VHH binder edits against bacterial molybdopterin-guanine dinucleotide biosynthesis protein B

The target is molybdopterin-guanine dinucleotide biosynthesis protein B from Bacteria; the sequence shown may be one domain of it.

Target sequence: MAEYEEKLKIIVVSGSHSNIGKTTVLRNIQAKLQPLSAVAIKIGHRPMNADKPEKFFSNIQEGMQYIESIGQSGNTEFLLIESNSILNHLEPDLVVFLKGKDQPEKDSAGIARPKADIIVDENFDYSAAAGICAEKTGVKSIADALLEQYEYLYG

Starting nanobody (VHH), the first parent sequence: DVQLQESGGGSVQAGGSLTLSCTASGLDLNLYSVGWYRQAPGKERELIATIYIAGFTYYKDSVQGRFIITRDNTGDNTKSTVTLQMNRLKPEDTAVYYCNTGPVVRKVDTWGQGTRVTVSS

A model of the two together, with the target as the first chain:
């Protein structure tokens, strides 16, 4: 196993509530990354029969092992993770937190909110978000996916 | 806070052996690949051995066959230790040795104090 490049970028989409649109944002980000290679996974509590990303892990060890395998493959440029709790175990290149309206926050939101680089809330600033996306990932257009979710939630 | 702690360094004659240990507070090493690095005076820190989450190992050519990296997971999963057994030591192995998470999955941006290894002729 030769020395490999450390060029995998990791983006985490987190949020205040179940069903806040994390999966939708993750897919929209994946679309904005085309033609760059991107893989989407979910790590956390069991899904509620909603649309699934490519892979789901409820066991953190298995999730971390999968992340390792993706990084070692050299075939993937971006890994997109839907998770609040993963932020206790890794430091992504970009953390996005989706804030919903008028609903109790999940307990795990307390892990994710303080770590967010970008919060999609009523005060979302697209220009600032685009700058952060460019700086942290090299792909400014990720912010367009966030703007779409902002408009859905607050528009 | 996450802190890496290295131990087991010392002075030995060429041909001797040492075993280094790596522990962490605030972090479960079993969830990460773990690397041993070394830094000789005036040189850049270099990765010399890795143990991956899946259990595979990597060795830099200069240490292959002489150094063995392992995980010790006996008992408590919050007290995992990663060791580096160093055999047939050479004067050019003289360095400060560090452990850290990496190279694939990273949690820690800071380094421990390291453990010094001196190999005399």
């Amino acid at each position: 196993m030769a020395e490999y490049e450390e060029k995998l970028k990791i983006i985490v989409v987190s949020g205040s509530h179940s069903n806040i649109g994390k999966t939708t944002v993750l897919r929209n980000i994946q679309a904005k990354l085309q033609p760059l290679s991107a893989v989407a996974i979910k790590i956390g509590h069991r899904p509620m029969n909603a649309d699934k990303p490519e892979k789901f892990f409820s066991n953190i060890q298995e999730g971390m092992q999968y992340i390792e395998s993706i990084g070692q493959s050299g075939n993937t440029e971006f890994l997109l993770i839907e998770s609040n709790s993963i932020l206790n175990h890794l430091e992504p290149d970009l953390v996005v937190f989706l804030k919903g309206k008028d609903q109790p926050e999940k307990d795990s939101a307390g892990i994710a909110r303080p770590k967010a680089d970008i919060i999609v809330d009523e005060n979302f600033d697209y220009s600032a978000a685009a700058g952060i996306c460019a700086e942290k990932t090299g792909v400014k257009s990720i912010a367009d996916a966030l703007l779409e979710q902002y408009e859905y939630l607050y528009g | 806070d996450v802190q890496l702690q290295e131990s087991g360094g010392g002075s030995v004659q060429a041909g001797g052996s040492l075993t280094l240990s790596c522990t962490a507070s605030g972090l479960d090493l079993n969830l990460y690949s773990v690397g041993w690095y070394r830094q000789a005076p005036g040189k850049e820190r270099e990765l010399i051995a890795t143990i991956y989450i899946a259990g595979f190992t990597y060795y830099k050519d200069s240490v292959q066959g002489r150094f063995i990296i392992t995980r010790d997971n006996t008992g408590d999963n919050t007290k995992s230790t990663v060791t580096l057994q160093m055999n047939r030591l050479k004067p050019e192995d003289t360095a400060v040795y560090y452990c850290n998470t990496g190279p694939v999955v990273r949690k820690v941006d800071t380094w421990g104090q390291g453990t010094r290894v001196t190999v005399s002729s």

Both the complex structures and the binding outcomes described here are computed, not measured in the lab. Residues are numbered sequentially along each chain, not by an antibody scheme.

1. The first mutant carries two edits in CDR1, N30S and S33G. Predicted binding is improved, and both edits are carried forward. In the parent sequence, the backbone of N30 hydrogen-bonds to the target's Q61, and S30 keeps that bond. S33 makes only marginal contact with the target's E68, whereas G33 forms a backbone hydrogen bond to it. Elsewhere, binder K107 gains a salt bridge with the target's E91, while A54 loses its backbone hydrogen bond to E68. Glycine has no side chain to crowd the backbone, which may help at position 33, but the edits came together and neither can be credited alone.

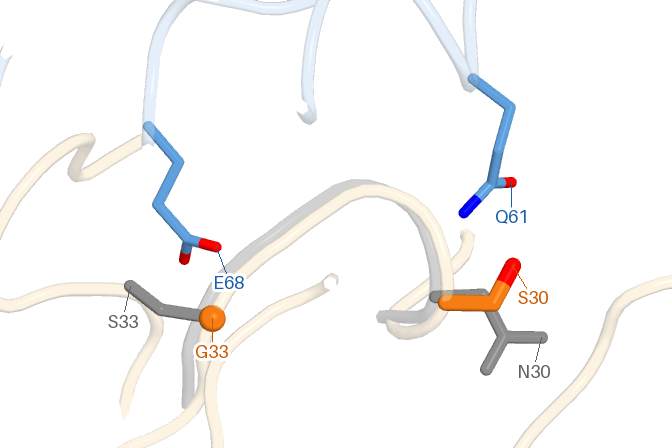
Close-up of N30S and S33G near target residues Q61 and E68, with the old side chains gray, the new ones orange and the target's residues blue. Here and below, any dashes link polar atoms that lie close in one sampled model; only those that persist from model to model count as bonds in the text.

2. The next mutant has a single edit in CDR2, I53D. It is expected to be a much weaker binder, so the parent sequence stays as it was. I53 sits against the target's M64, Q65 and E68, and its backbone hydrogen-bonds to E68. With D53 the model no longer settles on a trustworthy placement, so there are no new contacts to read. A likely reason is charge: aspartate replaces a greasy side chain with a negative one, right beside the negative E68.

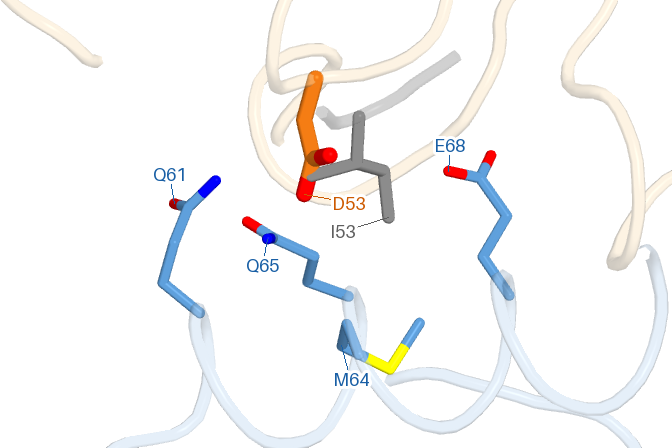
Close-up of I53D, laid onto the parent pose, with target residues Q61, M64, Q65 and E68.

3. This mutant tests K107L, in CDR3. The predicted effect is strongly negative, and the edit is dropped. K107 does several jobs in the parent sequence: its side chain hydrogen-bonds to the backbone of the target's N88, lies against H89 and forms a salt bridge with E91. It also has a like charge nearby, the target's K115. No reliable pose is found for L107. Leucine is uncharged and cannot hydrogen-bond through its side chain, so the loss of the polar contacts with N88 and E91 probably matters.

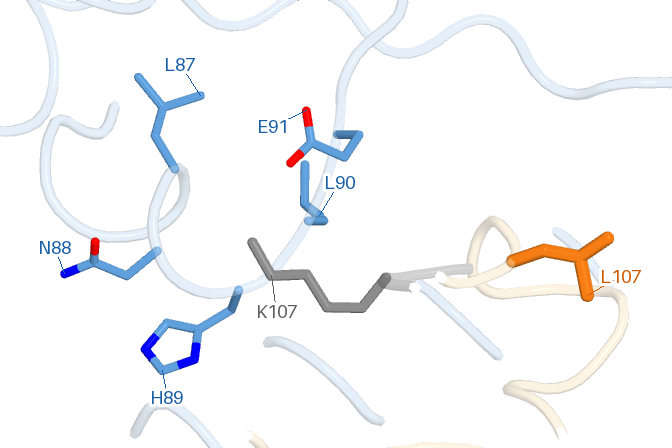
Close-up of K107L, laid onto the parent pose, with target residues L87, N88, H89, L90 and E91.

4. Here two conservative edits are combined: I53V in CDR2 and K107R in CDR3. The calculation strongly disfavors the pair, and neither edit is kept. I53 covers the target's M64, Q65 and E68, while K107 reaches N88, H89 and E91. Valine is still hydrophobic, only smaller, and arginine is still positively charged, so the size of the predicted loss is not obvious from the chemistry. Neither new residue is placed with confidence, and the mutant cannot show which edit does the harm.

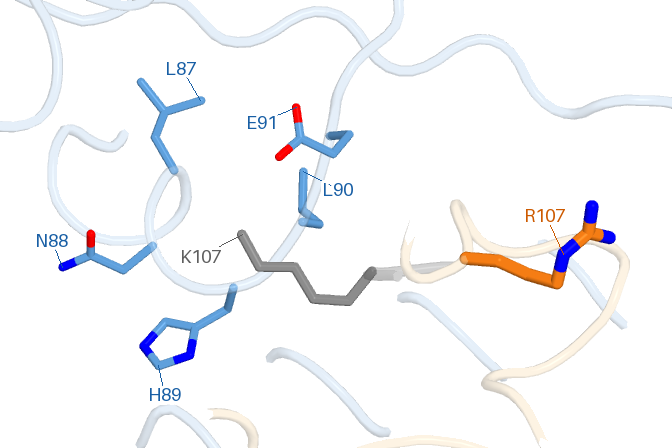
Close-up of K107R, laid onto the parent pose, with target residues L87, N88, H89, L90 and E91.

5. Y52F is a single edit in CDR2 that removes only the tyrosine's hydroxyl group. Even so, predicted binding is greatly reduced, and Y52 is retained. In the parent sequence, Y52 lies against the target's E68 and Q72, both polar residues. F52 gets no dependable placement. Phenylalanine keeps the aromatic ring but is less polar, which may suit these neighbors less well. Still, no direct hydrogen bond from Y52 is seen in the parent sequence, so the contacts do not fully explain so large a drop.

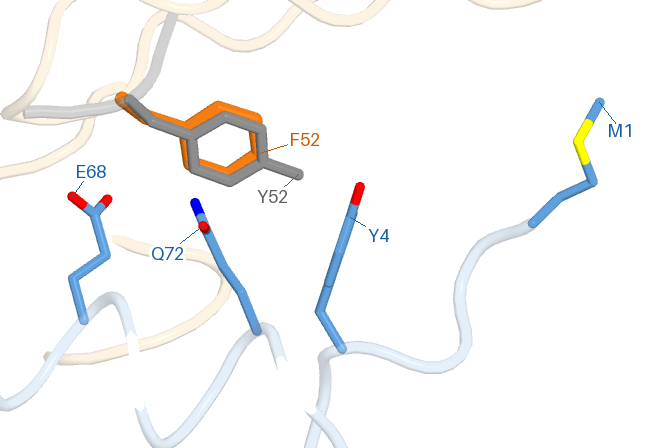
Close-up of Y52F with target residues M1, Y4, E68 and Q72.

6. Two CDR3 edits come next, V104I and R106Q. The mutant is expected to bind far more weakly, and the parent sequence is unchanged. V104 rests on the target's E68 and G71, and R106 just grazes E91. I104 is slightly larger than valine, while Q106 gives up a positive charge near a negative residue. Either change could contribute, but the two are not separated, and neither residue has a confident position in the model.

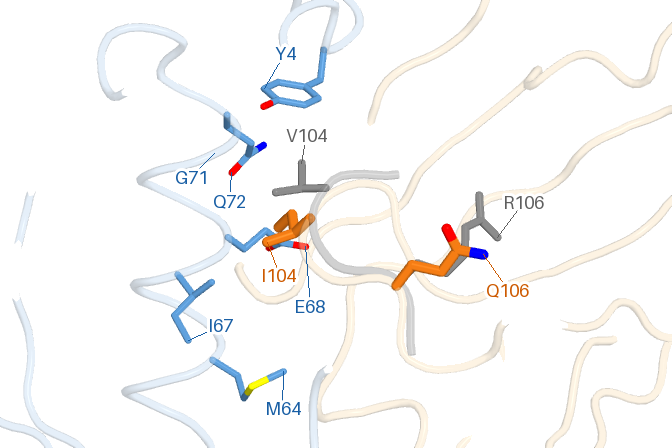
Close-up of V104I and R106Q, laid onto the parent pose, with target residues Y4, M64, I67, E68, G71 and Q72.

7. This mutant has one edit, F56S, in CDR2. The calculation favors it, and S56 joins the parent sequence. F56 has no steady contact with the target at this stage, so little is given up by removing it. S56 adds only a glancing touch on the target's Q72. A small polar side chain may simply be more at home here than a large greasy one with nothing firm to rest on, though the contacts themselves say little about the gain.

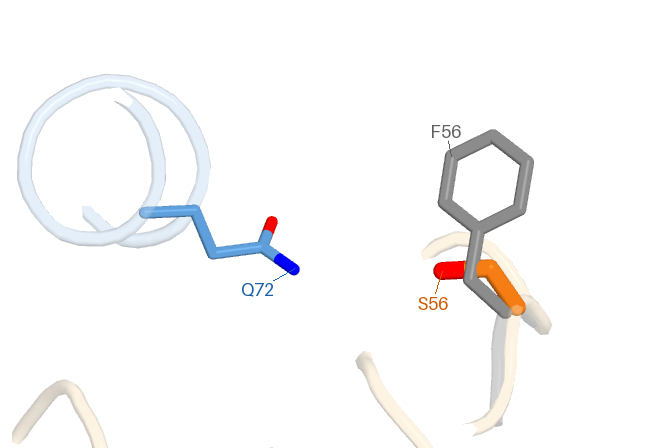
Close-up of F56S with target residue Q72.

8. Y32R in CDR1 is paired with R106G in CDR3. Predicted binding is much reduced, and both edits are left behind. Y32 packs against the target's M64 and H89, and its side chain hydrogen-bonds to the backbone of H89. R32 keeps that hydrogen bond and the M64 contact but rests on L90 instead of H89. R106 has only slight contact with H89, L90 and E91, while G106 makes a backbone hydrogen bond to the target's E6. The whole pose shifts, and S30 loses its backbone hydrogen bond to Q61. Swapping an aromatic ring for a charged chain may be part of the cause, but the effects of the two edits cannot be told apart.

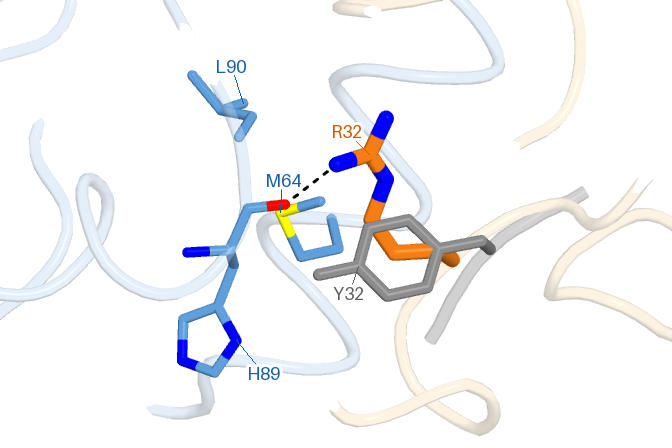
Close-up of Y32R with target residues M64, H89 and L90.

9. The edits here are G33A in CDR1 and A54S in CDR2. Together they are expected to hurt badly, so G33 and A54 both stay. G33 makes a backbone hydrogen bond to the target's E68; A33 touches E68 but no longer forms that bond. A54 sits against Q65, and S54 has a looser hold on it. Losing the hydrogen bond is a plausible contributor, yet these modest contact changes do not account for so large a predicted drop, and the two edits are not tested separately.

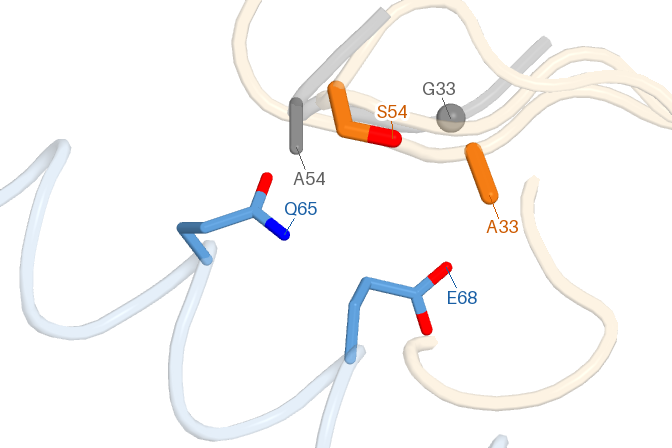
Close-up of G33A and A54S with target residues Q65 and E68.

10. This mutant changes two tyrosines, with Y32F in CDR1 and Y52D in CDR2. The predicted effect is strongly negative, and both tyrosines remain. Y32 contacts the target's M64 and H89 and uses its side chain to hydrogen-bond to the H89 backbone, which phenylalanine cannot do. Y52 lies against E68 and Q72, and D52 would bring a negative charge close to the negative E68. Both are reasonable concerns, but the edits share one result and neither new residue is confidently placed.

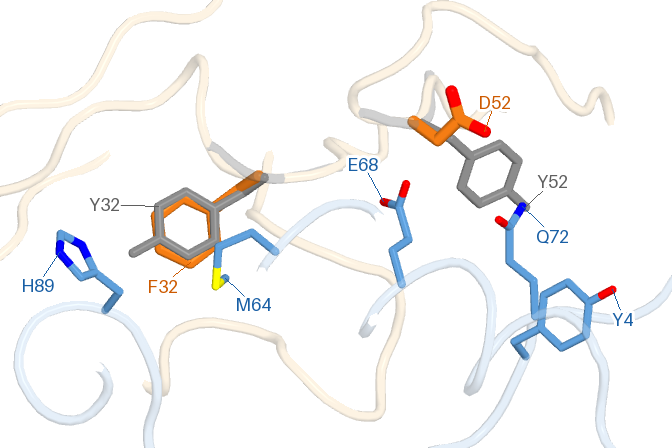
Close-up of Y52D and Y32F, laid onto the parent pose, with target residues Y4, M64, E68, Q72 and H89.

11. Y52Q in CDR2 is combined with P103L in CDR3. This is expected to be a weaker binder, and the parent sequence carries on without either edit. Q52 still rests on the target's E68 and Q72 and even adds a hydrogen bond to Q72. L103 packs against Y4, which P103 scarcely meets, and binder Y58 gains a contact with A2. On paper the interface has grown, so the contacts do not explain the decline. Losing the aromatic ring at position 52 is one possible factor.

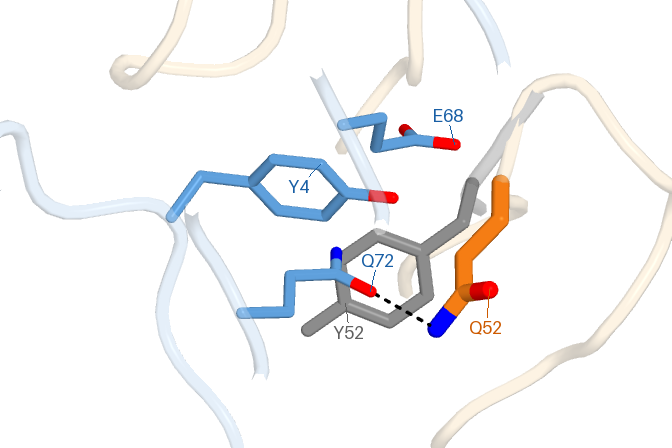
Close-up of Y52Q with target residues Y4, E68 and Q72.

12. The single edit I53R returns to CDR2. The calculation strongly disfavors it, and I53 is kept. Isoleucine's contacts are with the target's M64, Q65 and E68, along with its backbone hydrogen bond to E68. Arginine carries a positive charge that could in principle attract E68, but the model finds no dependable pose for it. A long, charged side chain is probably a poor substitute for a compact greasy one beside M64.

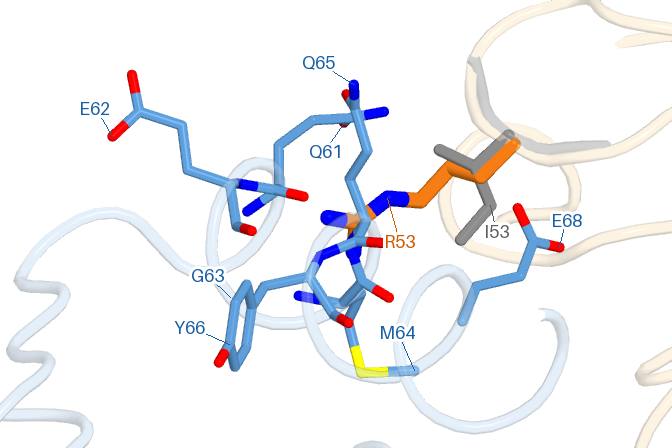
Close-up of I53R, laid onto the parent pose, with target residues Q61, E62, G63, M64, Q65, Y66 and E68.

13. I53M in CDR2 is joined by V104Y in CDR3. Predicted binding is reduced, and neither edit is adopted. M53 keeps all of isoleucine's contacts, including the backbone hydrogen bond to the target's E68, and also reaches Q61. V104 lies against Y4, E68 and G71; Y104 holds on to G71 and adds Q72 but loses the other two. S56 gains a hydrogen bond to Q72, while S30 loses its backbone bond to Q61. The bulk of tyrosine may fit less well at position 104, though the pairing leaves this uncertain.

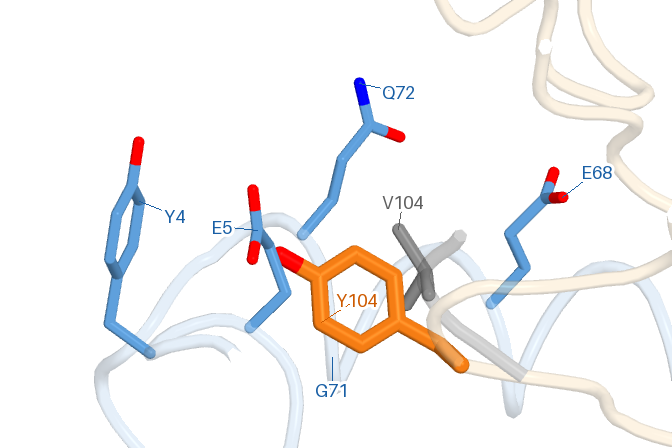
Close-up of V104Y with target residues Y4, E5, E68, G71 and Q72.

14. A54S in CDR2 appears again, now with V105I in CDR3. This mutant is expected to be a stronger binder, and both edits enter the parent sequence. S54 rests on the target's Q65 just as A54 does. V105 touches only I67, whereas I105 reaches M64, I67 and E68. Isoleucine is a little larger than valine and equally greasy, which fits the wider contact with M64 and I67, but the gain belongs to the pair.

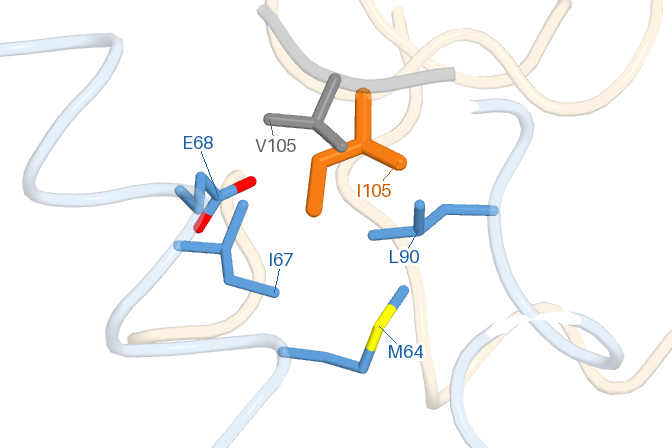
Close-up of V105I with target residues M64, I67, E68 and L90.

15. The last mutant puts two large aromatic residues into the interface, I53W in CDR2 and V104Y in CDR3. Predicted binding is greatly reduced, so the parent sequence stands. I53 covers the target's M64, Q65 and E68, and V104 sits on E68 and G71. Neither W53 nor Y104 is placed reliably. Both are much bulkier than the residues they replace, so crowding is a fair guess, but the model does not show it directly or divide the effect between them.

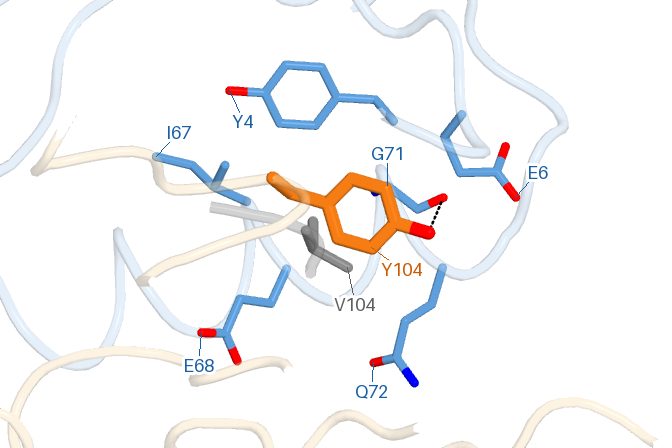
Close-up of V104Y with target residues Y4, E6, I67, E68, G71 and Q72.

The best design is therefore the mutant from paragraph 14, which carries N30S, S33G, F56S, A54S and V105I. It is predicted to bind far better than the starting nanobody, although its modelled interface is only moderately confident.

Final sequence: DVQLQESGGGSVQAGGSLTLSCTASGLDLSLYGVGWYRQAPGKERELIATIYISGSTYYKDSVQGRFIITRDNTGDNTKSTVTLQMNRLKPEDTAVYYCNTGPVIRKVDTWGQGTRVTVSS

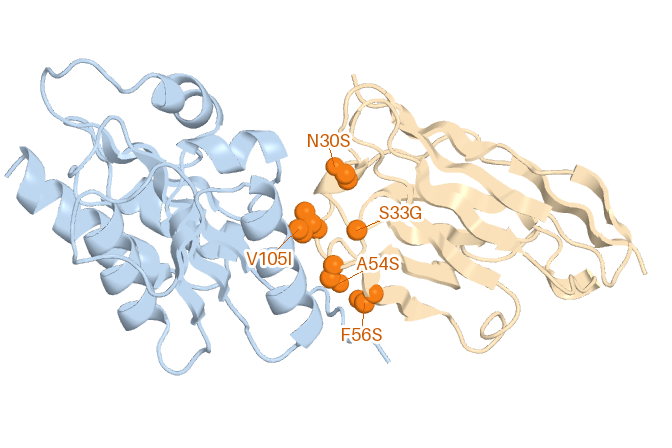
The whole final complex, with the target pale blue, the binder pale orange and the side chains that differ from the start shown as orange spheres.

What this target wants from a binder

The predictions favor a compact greasy side chain at position 53, beside the target's M64, Q65 and E68. Isoleucine is the best residue tried. Either charge is strongly disfavored on its own, while valine, methionine and tryptophan were tested only alongside other edits, all with poorer results. At position 105, isoleucine is favored over valine for its reach across M64, I67 and E68, with the caution that it arrived together with A54S.

Tyrosine is the favored residue at positions 32 and 52. Y32 combines contact with M64 and H89 and a side-chain hydrogen bond to the H89 backbone; its replacements were never tested alone. Y52 lies against E68 and Q72, and losing just its hydroxyl is predicted to be costly. K107 supplies a positive charge for E91 and a hydrogen bond to the N88 backbone. Leucine there is strongly disfavored, and arginine remains unresolved because it was tried only with I53V.

The backbone matters too: S30 bonds to Q61, and G33 to E68. Small residues are favored at 33, 54 and 56, but only F56S was tested alone, and A54S fared poorly beside G33A and well beside V105I. V104 is best left as valine on present evidence, since isoleucine and tyrosine appeared only in disfavored pairs. Overall, the predictions advise against negative charge near E68, against bulk at 53 and 104, and against judging an edit by its number of contacts alone.